The target was a DUF4031 domain-containing protein from Alphaproteobacteria: MAVYVDNVQHRFGRMIMCHLWADSQDELFAMVDRIGVASKWFQHPPKASWEHFDIGLSKKALAIAAGAVETDRFGPLEHVARRAGDQAKCDQIARLRAARGRTPGALVGSG

The starting design was a 73-residue minibinder: DQDDMSDEEVMAGWQADMAEQAKKSPKLRAIGEKVMAEYQAAKKAGDKKFTVMTAYLKFNDLVFMQQTEDEEQ

Predicted complex (target, then binder):
């Protein structure tokens, strides 16, 4: 039911990119079509470790305007863990997020 | 837009990024070396599907996963 972006900022040439993923491939491909990202950029196993797109900051803004949910750098790992049924990893992510929320001056963005 | 970059621009950016990540840890250096070797082997074998863009995105995925794992520690 939802499409997500994270707050990662990794370089790709002159671009700064984040991750884009969704609860289903249909939702993911509908979003990239809407924001103008070509489907050839779809990243998936075996070459990538999980299903996602990398999108630039202008496309990130378009995705958010179209309803994508903003997450942090743990969003991708949480997604993978949930699909794998890995509750221990999900609990660990929840603990990491709680600790970061208590840290004054915590930085956001790419790791 | 990612469609607007030439292979040369992507390669130059990737080499710079690999050098930067390698300074952070031996694990990140090993990732860069591994993916570059895979790219060079694919190029030598004539695999036109394993482009420099594919290689750079693979490098980014592996670095991201390693950095996220390190933050879990």
């Amino acid at each position: 039911m939802a499409v997500y972006v994270d707050n990662v900022q990794h370089r790709f040439g002159r671009m700064i990119m984040c991750h884009l993923w969704a609860d289903s491939q249909d939702e993911l491909f509908a979003m990239v079509d809407r924001i103008g990202v070509a489907s050839k950029w779809f990243q998936h196993p075996p070459k990538a470790s999980w299903e996602h797109f990398d999108i630039g900051l202008s496309k990130k803004a378009l995705a958010i305007a179209a309803g994508a949910v903003e997450t942090d750098r743990f969003g991708p790992l949480e997604h993978v863990a949930r699909r794998a049924g890995d509750q221990a990893k999900c609990d660990q992510i929840a603990r990491l997020r709680a600790a970061r929320g208590r840290t004054p001056g915590a930085l956001v963005g790419s790791g | 837009d990612q469609d607007d970059m030439s292979d040369e621009e992507v390669m130059a950016g990737w080499q710079a990024d690999m050098a930067e990540q390698a300074k952070k840890s031996p694990k990140l250096r090993a990732i860069g070396e591994k993916v570059m070797a895979e790219y060079q082997a694919a190029k030598k074998a004539g695999d036109k599907k394993f482009t420099v863009m594919t290689a750079y995105l693979k490098f980014n995925d592996l670095v991201f996963m390693q950095q996220t794992e390190d933050e879990e520690q």

The binder's third helix covered most of the site. At one end, its M53 and L57 lay against target F12 and W41. In the middle, binder Y56, N60 and D61 made hydrogen bonds, while F64 rested among target V8, H19, R73 and P76. At the far end, binder E71 and E72 met the target's basic R73, K89 and R100. The binder's N-terminal loop and first helix added contacts around target R11 to M17, K40 and W41. All structures and binding effects described here were computed, not measured in a laboratory.

With the starting design as the baseline, the first mutant combined F50P and F64Y and was predicted to leave binding about the same. Binder F50 had only grazed target K47, and proline found no lasting partner. Tyrosine at 64 kept a ring against target V8, H19 and P76 and hydrogen-bonded to the backbone of R73. Neither swap was kept.

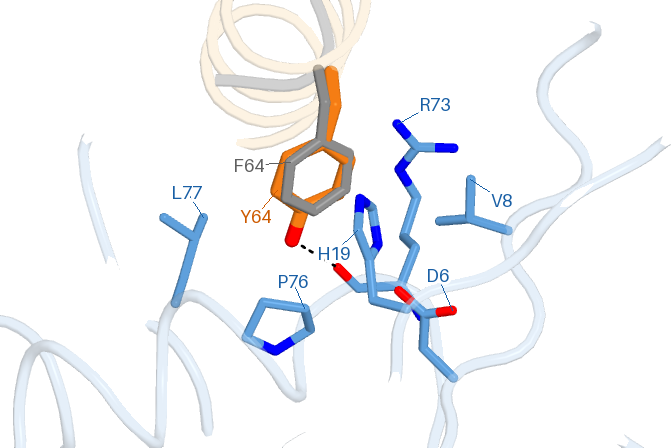
F64Y, with the old side chain in gray, the new one in orange, and target residues including V8, H19, R73 and P76 in blue. Throughout, dashed lines are the polar contacts of just the one model drawn; a bond that most other predictions lack is treated as absent in the text.

E72H was predicted to impair binding and was dropped. The glutamate had formed a salt bridge with target K89 and touched Q92 and L96. Histidine reached target L77 and hydrogen-bonded to Q92, but gave up the bridge and L96. Those losses may explain the result, although binder E69 took over the pairing with target K89.

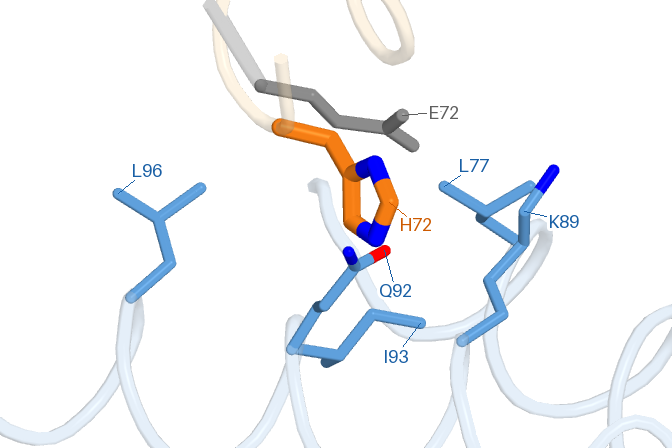
E72H beside target L77, K89, Q92 and L96.

Together, D1L and F64V were predicted to impair binding severely, and both were discarded. Position 1 hardly met the target in either form. At 64, the short, branched valine reached only target V8, leaving H19, R73 and P76, while binder E9 lost its salt bridge to target R14. The lost packing is a plausible cause, but neither swap was tested alone.

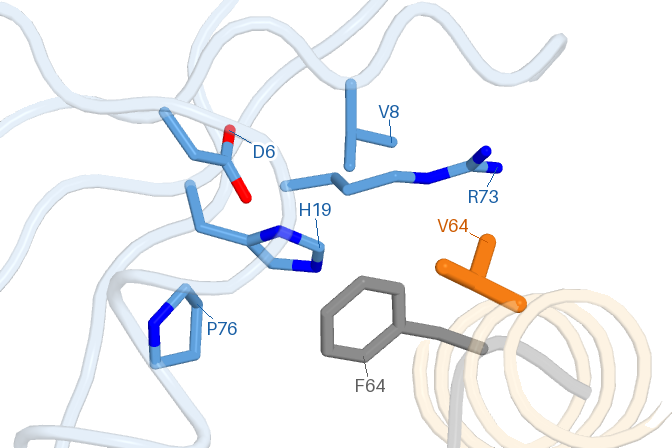
F64V among target V8, H19, R73 and P76.

Y56F was also predicted to impair binding greatly, so tyrosine stayed. Phenylalanine still lay against target F12, but without the hydroxyl it made no hydrogen bonds to the backbone of R11 and G13. Binder N60 lost its own bond to target R11 as well, suggesting that the hydroxyl helped align this part of the helix with the target.

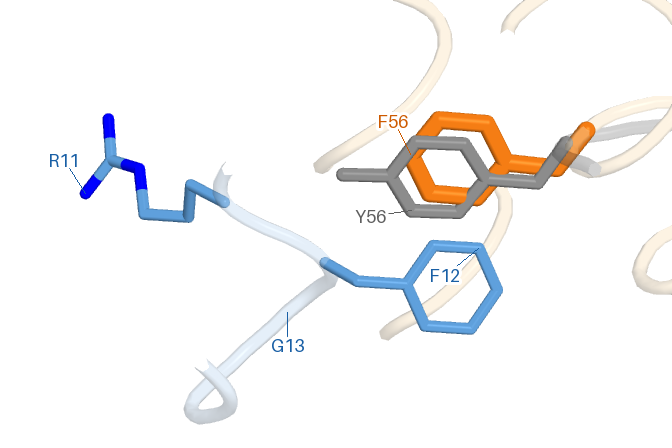
Y56F next to target R11, F12 and G13.

Predicted binding hardly moved with Q2V, which was set aside. Valine preserved the glutamine's contacts with target M15, M17 and W41 and added F12. Nearby, however, binder M5 drew away from target G13, R14 and M15, so the loop may simply have traded one patch of contact for another.

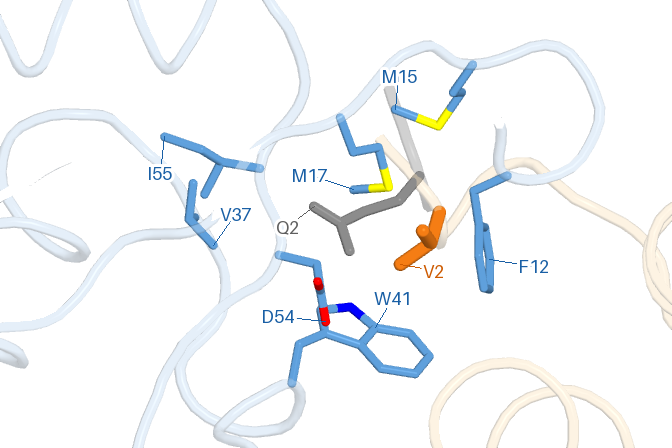
Q2V near target F12, M15, M17 and W41.

The E71Q mutant was predicted to bind much like the baseline, which stood. Binder E71 had formed salt bridges with target R73 and R100. Neutral glutamine still leaned on R73 and hydrogen-bonded to R100, which implied that a negative charge was dispensable here.

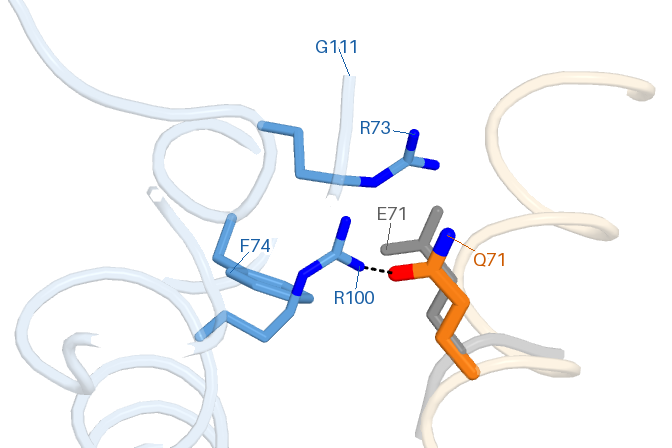
E71Q with target R73, F74 and R100.

F64Q made little difference to predicted binding and was not adopted. Glutamine abandoned the ring's contacts with target V8, H19, R73 and P76 and instead hydrogen-bonded to H10. Binder D61 also exchanged its bonds to target S49 for one to H19. These polar contacts may have compensated for the missing ring.

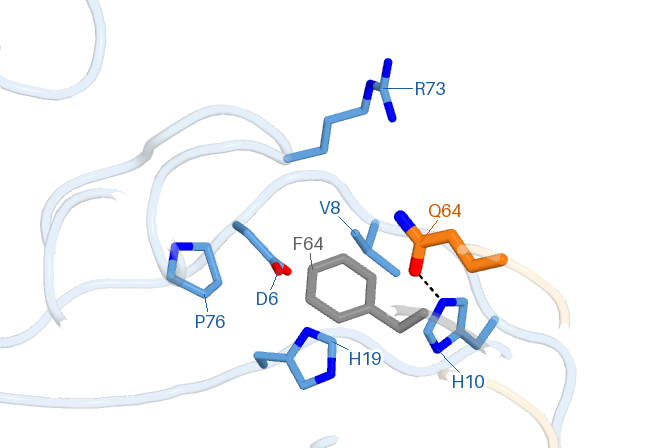
F64Q among target V8, H10, H19, R73 and P76.

M5L was likewise predicted to be neutral, and methionine remained. Leucine, a hydrophobic residue of similar size, held on to target F12, R14 and M15. It no longer touched target G13, but binder E9 picked up that contact, leaving much the same surface covered.

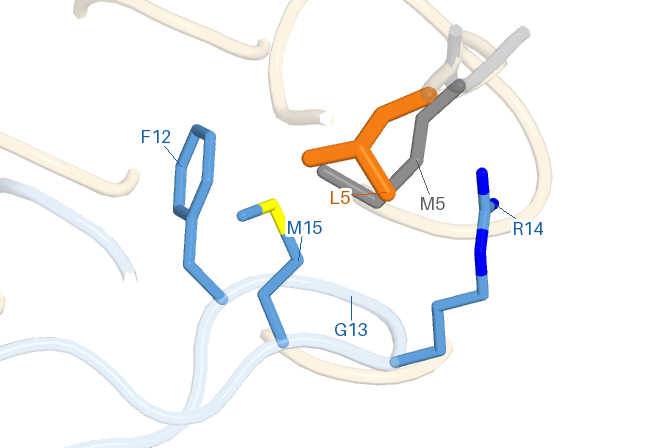
M5L beside target F12, G13, R14 and M15.

No real change in binding was predicted for D17Y, so the baseline held. Aspartate in the binder's first helix had formed a salt bridge with target R11, and tyrosine lay against that arginine instead. Arginine can partner either a carboxylate or an aromatic ring, and here the two seemed about equally useful.

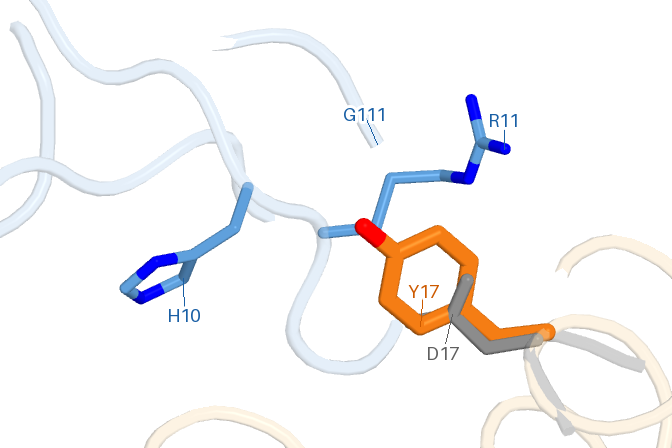
D17Y near target H10 and R11.

Q2I was predicted to improve binding, and this mutant became the baseline. Where glutamine had touched target M15, M17 and W41, isoleucine settled against the aromatic F12 and W41. A hydrophobic side chain plausibly suited those rings. Valine had reached them too without benefit, and with the same losses at binder M5, so isoleucine's extra bulk may have mattered.

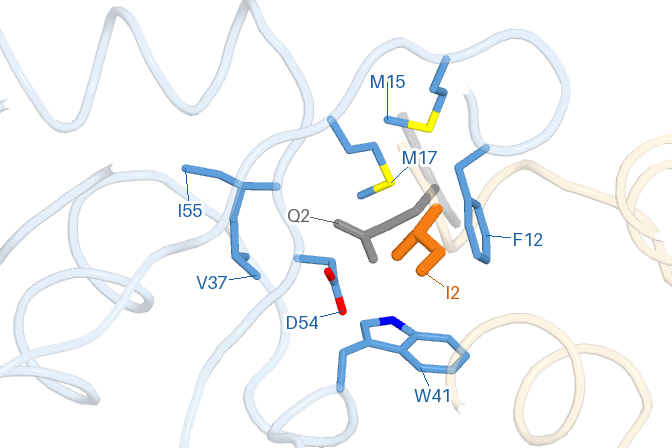
Q2I with target F12, M15, M17 and W41.

A41E left predicted binding essentially unchanged and was not carried forward. This position in the binder's second helix made no persistent contact with the target as alanine or glutamate, so the added charge had no partner across the interface.

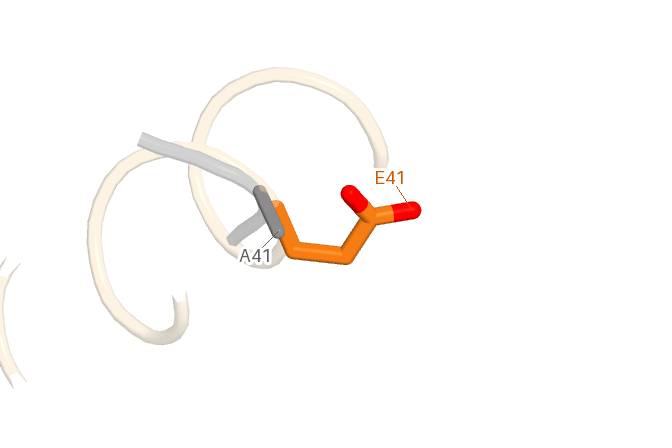
A41E, with no target residue close enough to be drawn.

The swap K58V was predicted to improve binding and joined Q2I in the baseline. Lysine had only brushed target K47, another positive side chain, whereas valine nestled against it. Binder F50 also closed onto target K47, and binder D61 onto target H52, although binder E72 lost its salt bridge to target K89. Removing the repulsion between lysines probably let the surfaces approach.

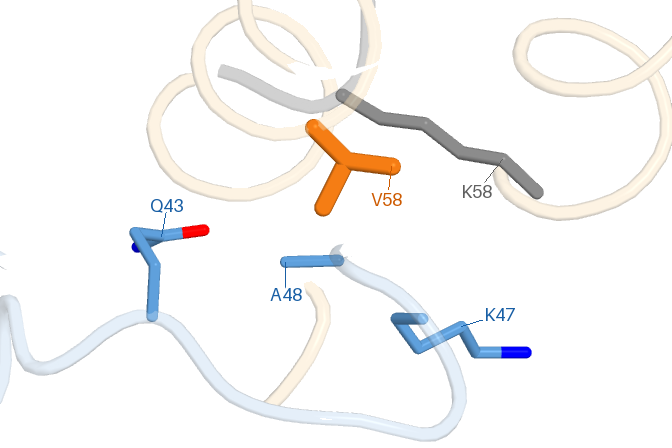
K58V beside target Q43, K47 and A48.

On that baseline, F64M was predicted to impair binding sharply and was rejected. Methionine retained target H19 and P76 but not V8 or R73. Farther along the helix, binder T68 lost its hydrogen bond to target R73, and binder E69 came away from target L77 and K89. Since glutamine had been tolerated earlier, these wider losses may explain more than the absence of a ring does.

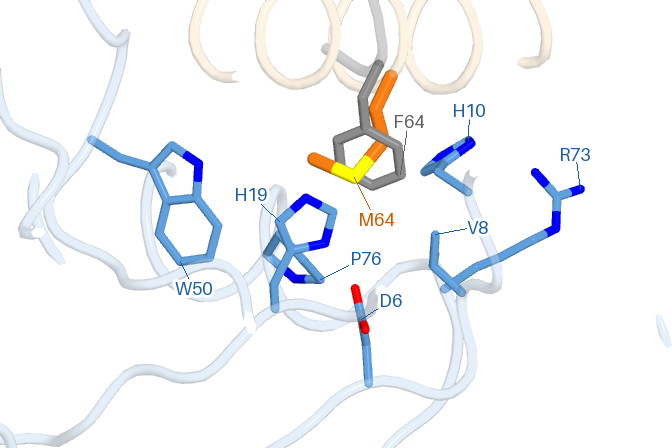
F64M among target V8, H19, R73 and P76.

E69L, too, was predicted to impair binding heavily, and glutamate was retained. Both side chains touched target L77, but leucine could not replace the salt bridge with K89. The hydrogen bond from binder T68 to target R73 again disappeared. These polar links appeared to help secure the end of the third helix.

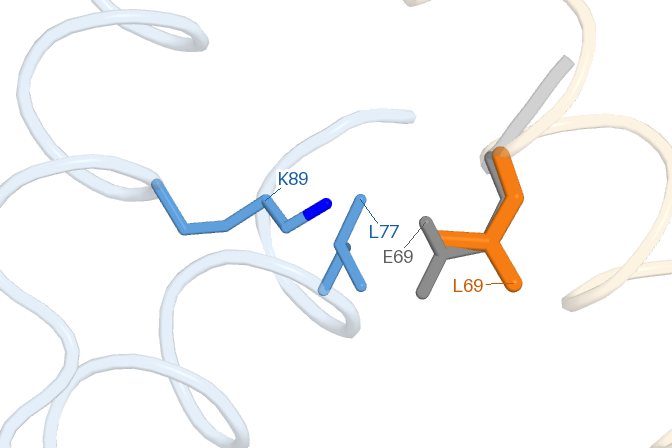
E69L next to target L77 and K89.

With E71M, binding was predicted to stay about level, and the baseline was unchanged. Methionine exchanged the salt bridge to target R73 for packing against R73 and F74. Like the earlier glutamine, it suggested that other contacts could stand in for the charge at this position.

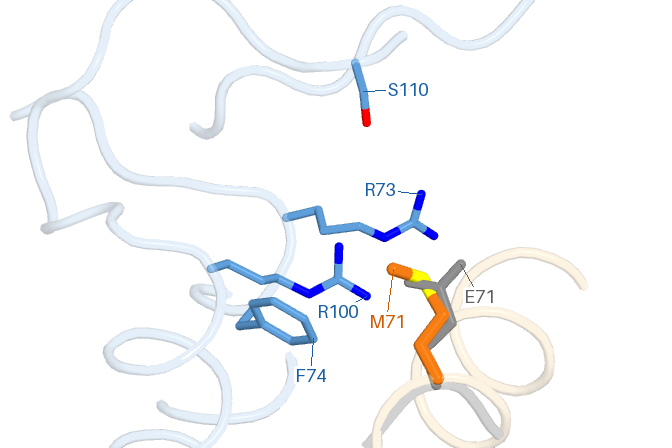
E71M near target R73, F74 and R100.

D1S was predicted to improve binding and was carried forward. Aspartate at the binder's N-terminus had just skimmed target M15, and serine only skimmed R14 and M15. Elsewhere, binder E71 gained packing against target R73, while binder D3 lost it against target W41. These small shifts did not explain the gain.

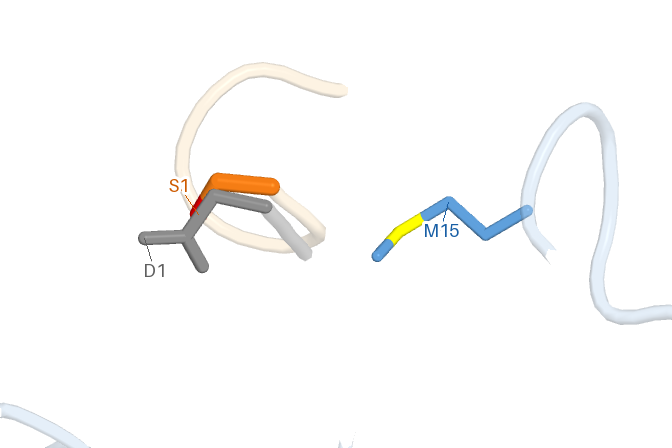
D1S beside target M15.

A mutant pairing M53A with E72L was predicted to improve binding, and both swaps entered the baseline. Alanine at 53 kept target W41 but released F12, which binder V10 now touched. Leucine at 72 stayed against target K89, Q92 and L96, left L77, and gained F74 and I93, nonpolar neighbors that should suit it. Binder D3 also gained a salt bridge with target K40. The benefit could not be assigned to either swap alone.

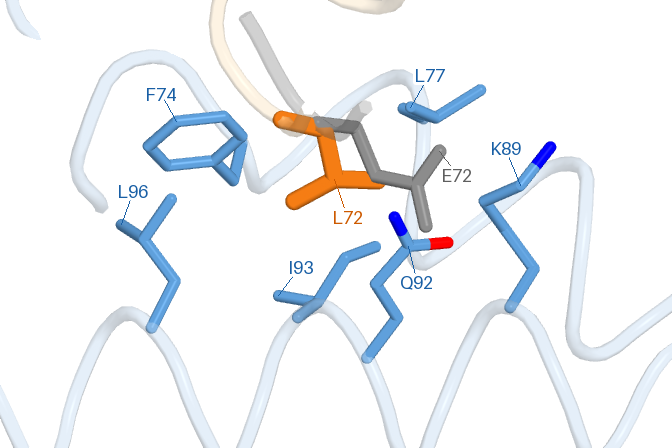
E72L among target F74, K89, Q92, I93 and L96.

I2M was predicted neither to improve nor to impair binding appreciably, so isoleucine stayed. Methionine covered the same target F12, M17 and W41 and extended to M15, while binder V10 slipped off target F12. Either sizable hydrophobic side chain seemed to serve.

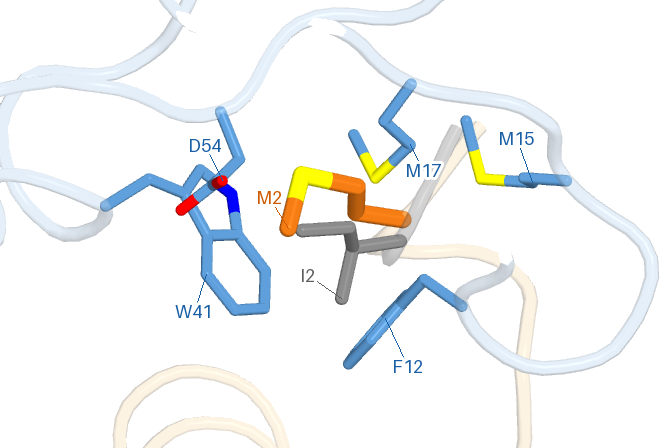
I2M with target F12, M15, M17 and W41.

The best design overall carried D1S, Q2I, M53A, K58V and E72L. Its interface was modelled with confidence, and it was predicted to bind far better than the start. Its sequence was: SIDDMSDEEVMAGWQADMAEQAKKSPKLRAIGEKVMAEYQAAKKAGDKKFTVATAYLVFNDLVFMQQTEDELQ

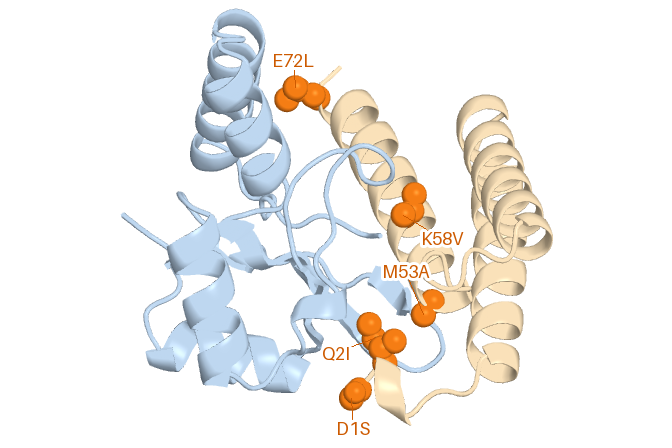
The whole final complex, with the target in pale blue, the binder in pale orange, and side chains that differ from the start as orange spheres.

Against this target, the predictions favored a helix with specific polar links and hydrophobic contacts on either side. The clearest needs were binder Y56, whose hydroxyl reached the target backbone at G13, and binder E69, paired with target K89. Binder L57, N60, D61 and T68 also carried the interface, though none was varied. Around them, the models favored isoleucine or methionine at binder position 2 against target F12 and W41, and valine over lysine at 58 beside target K47. Serine at 1 helped for unclear reasons, and alanine at 53 with leucine at 72 helped as a pair.

Binder position 64 was selective: phenylalanine served, as did glutamine and, alongside F50P, tyrosine, both of which made hydrogen bonds. Positions 5, 17, 41 and 71 tolerated the swaps tried. The predictions argued against methionine at 64, valine there (at least with D1L), histidine at 72, and removing either the hydroxyl at 56 or the negative charge at 69.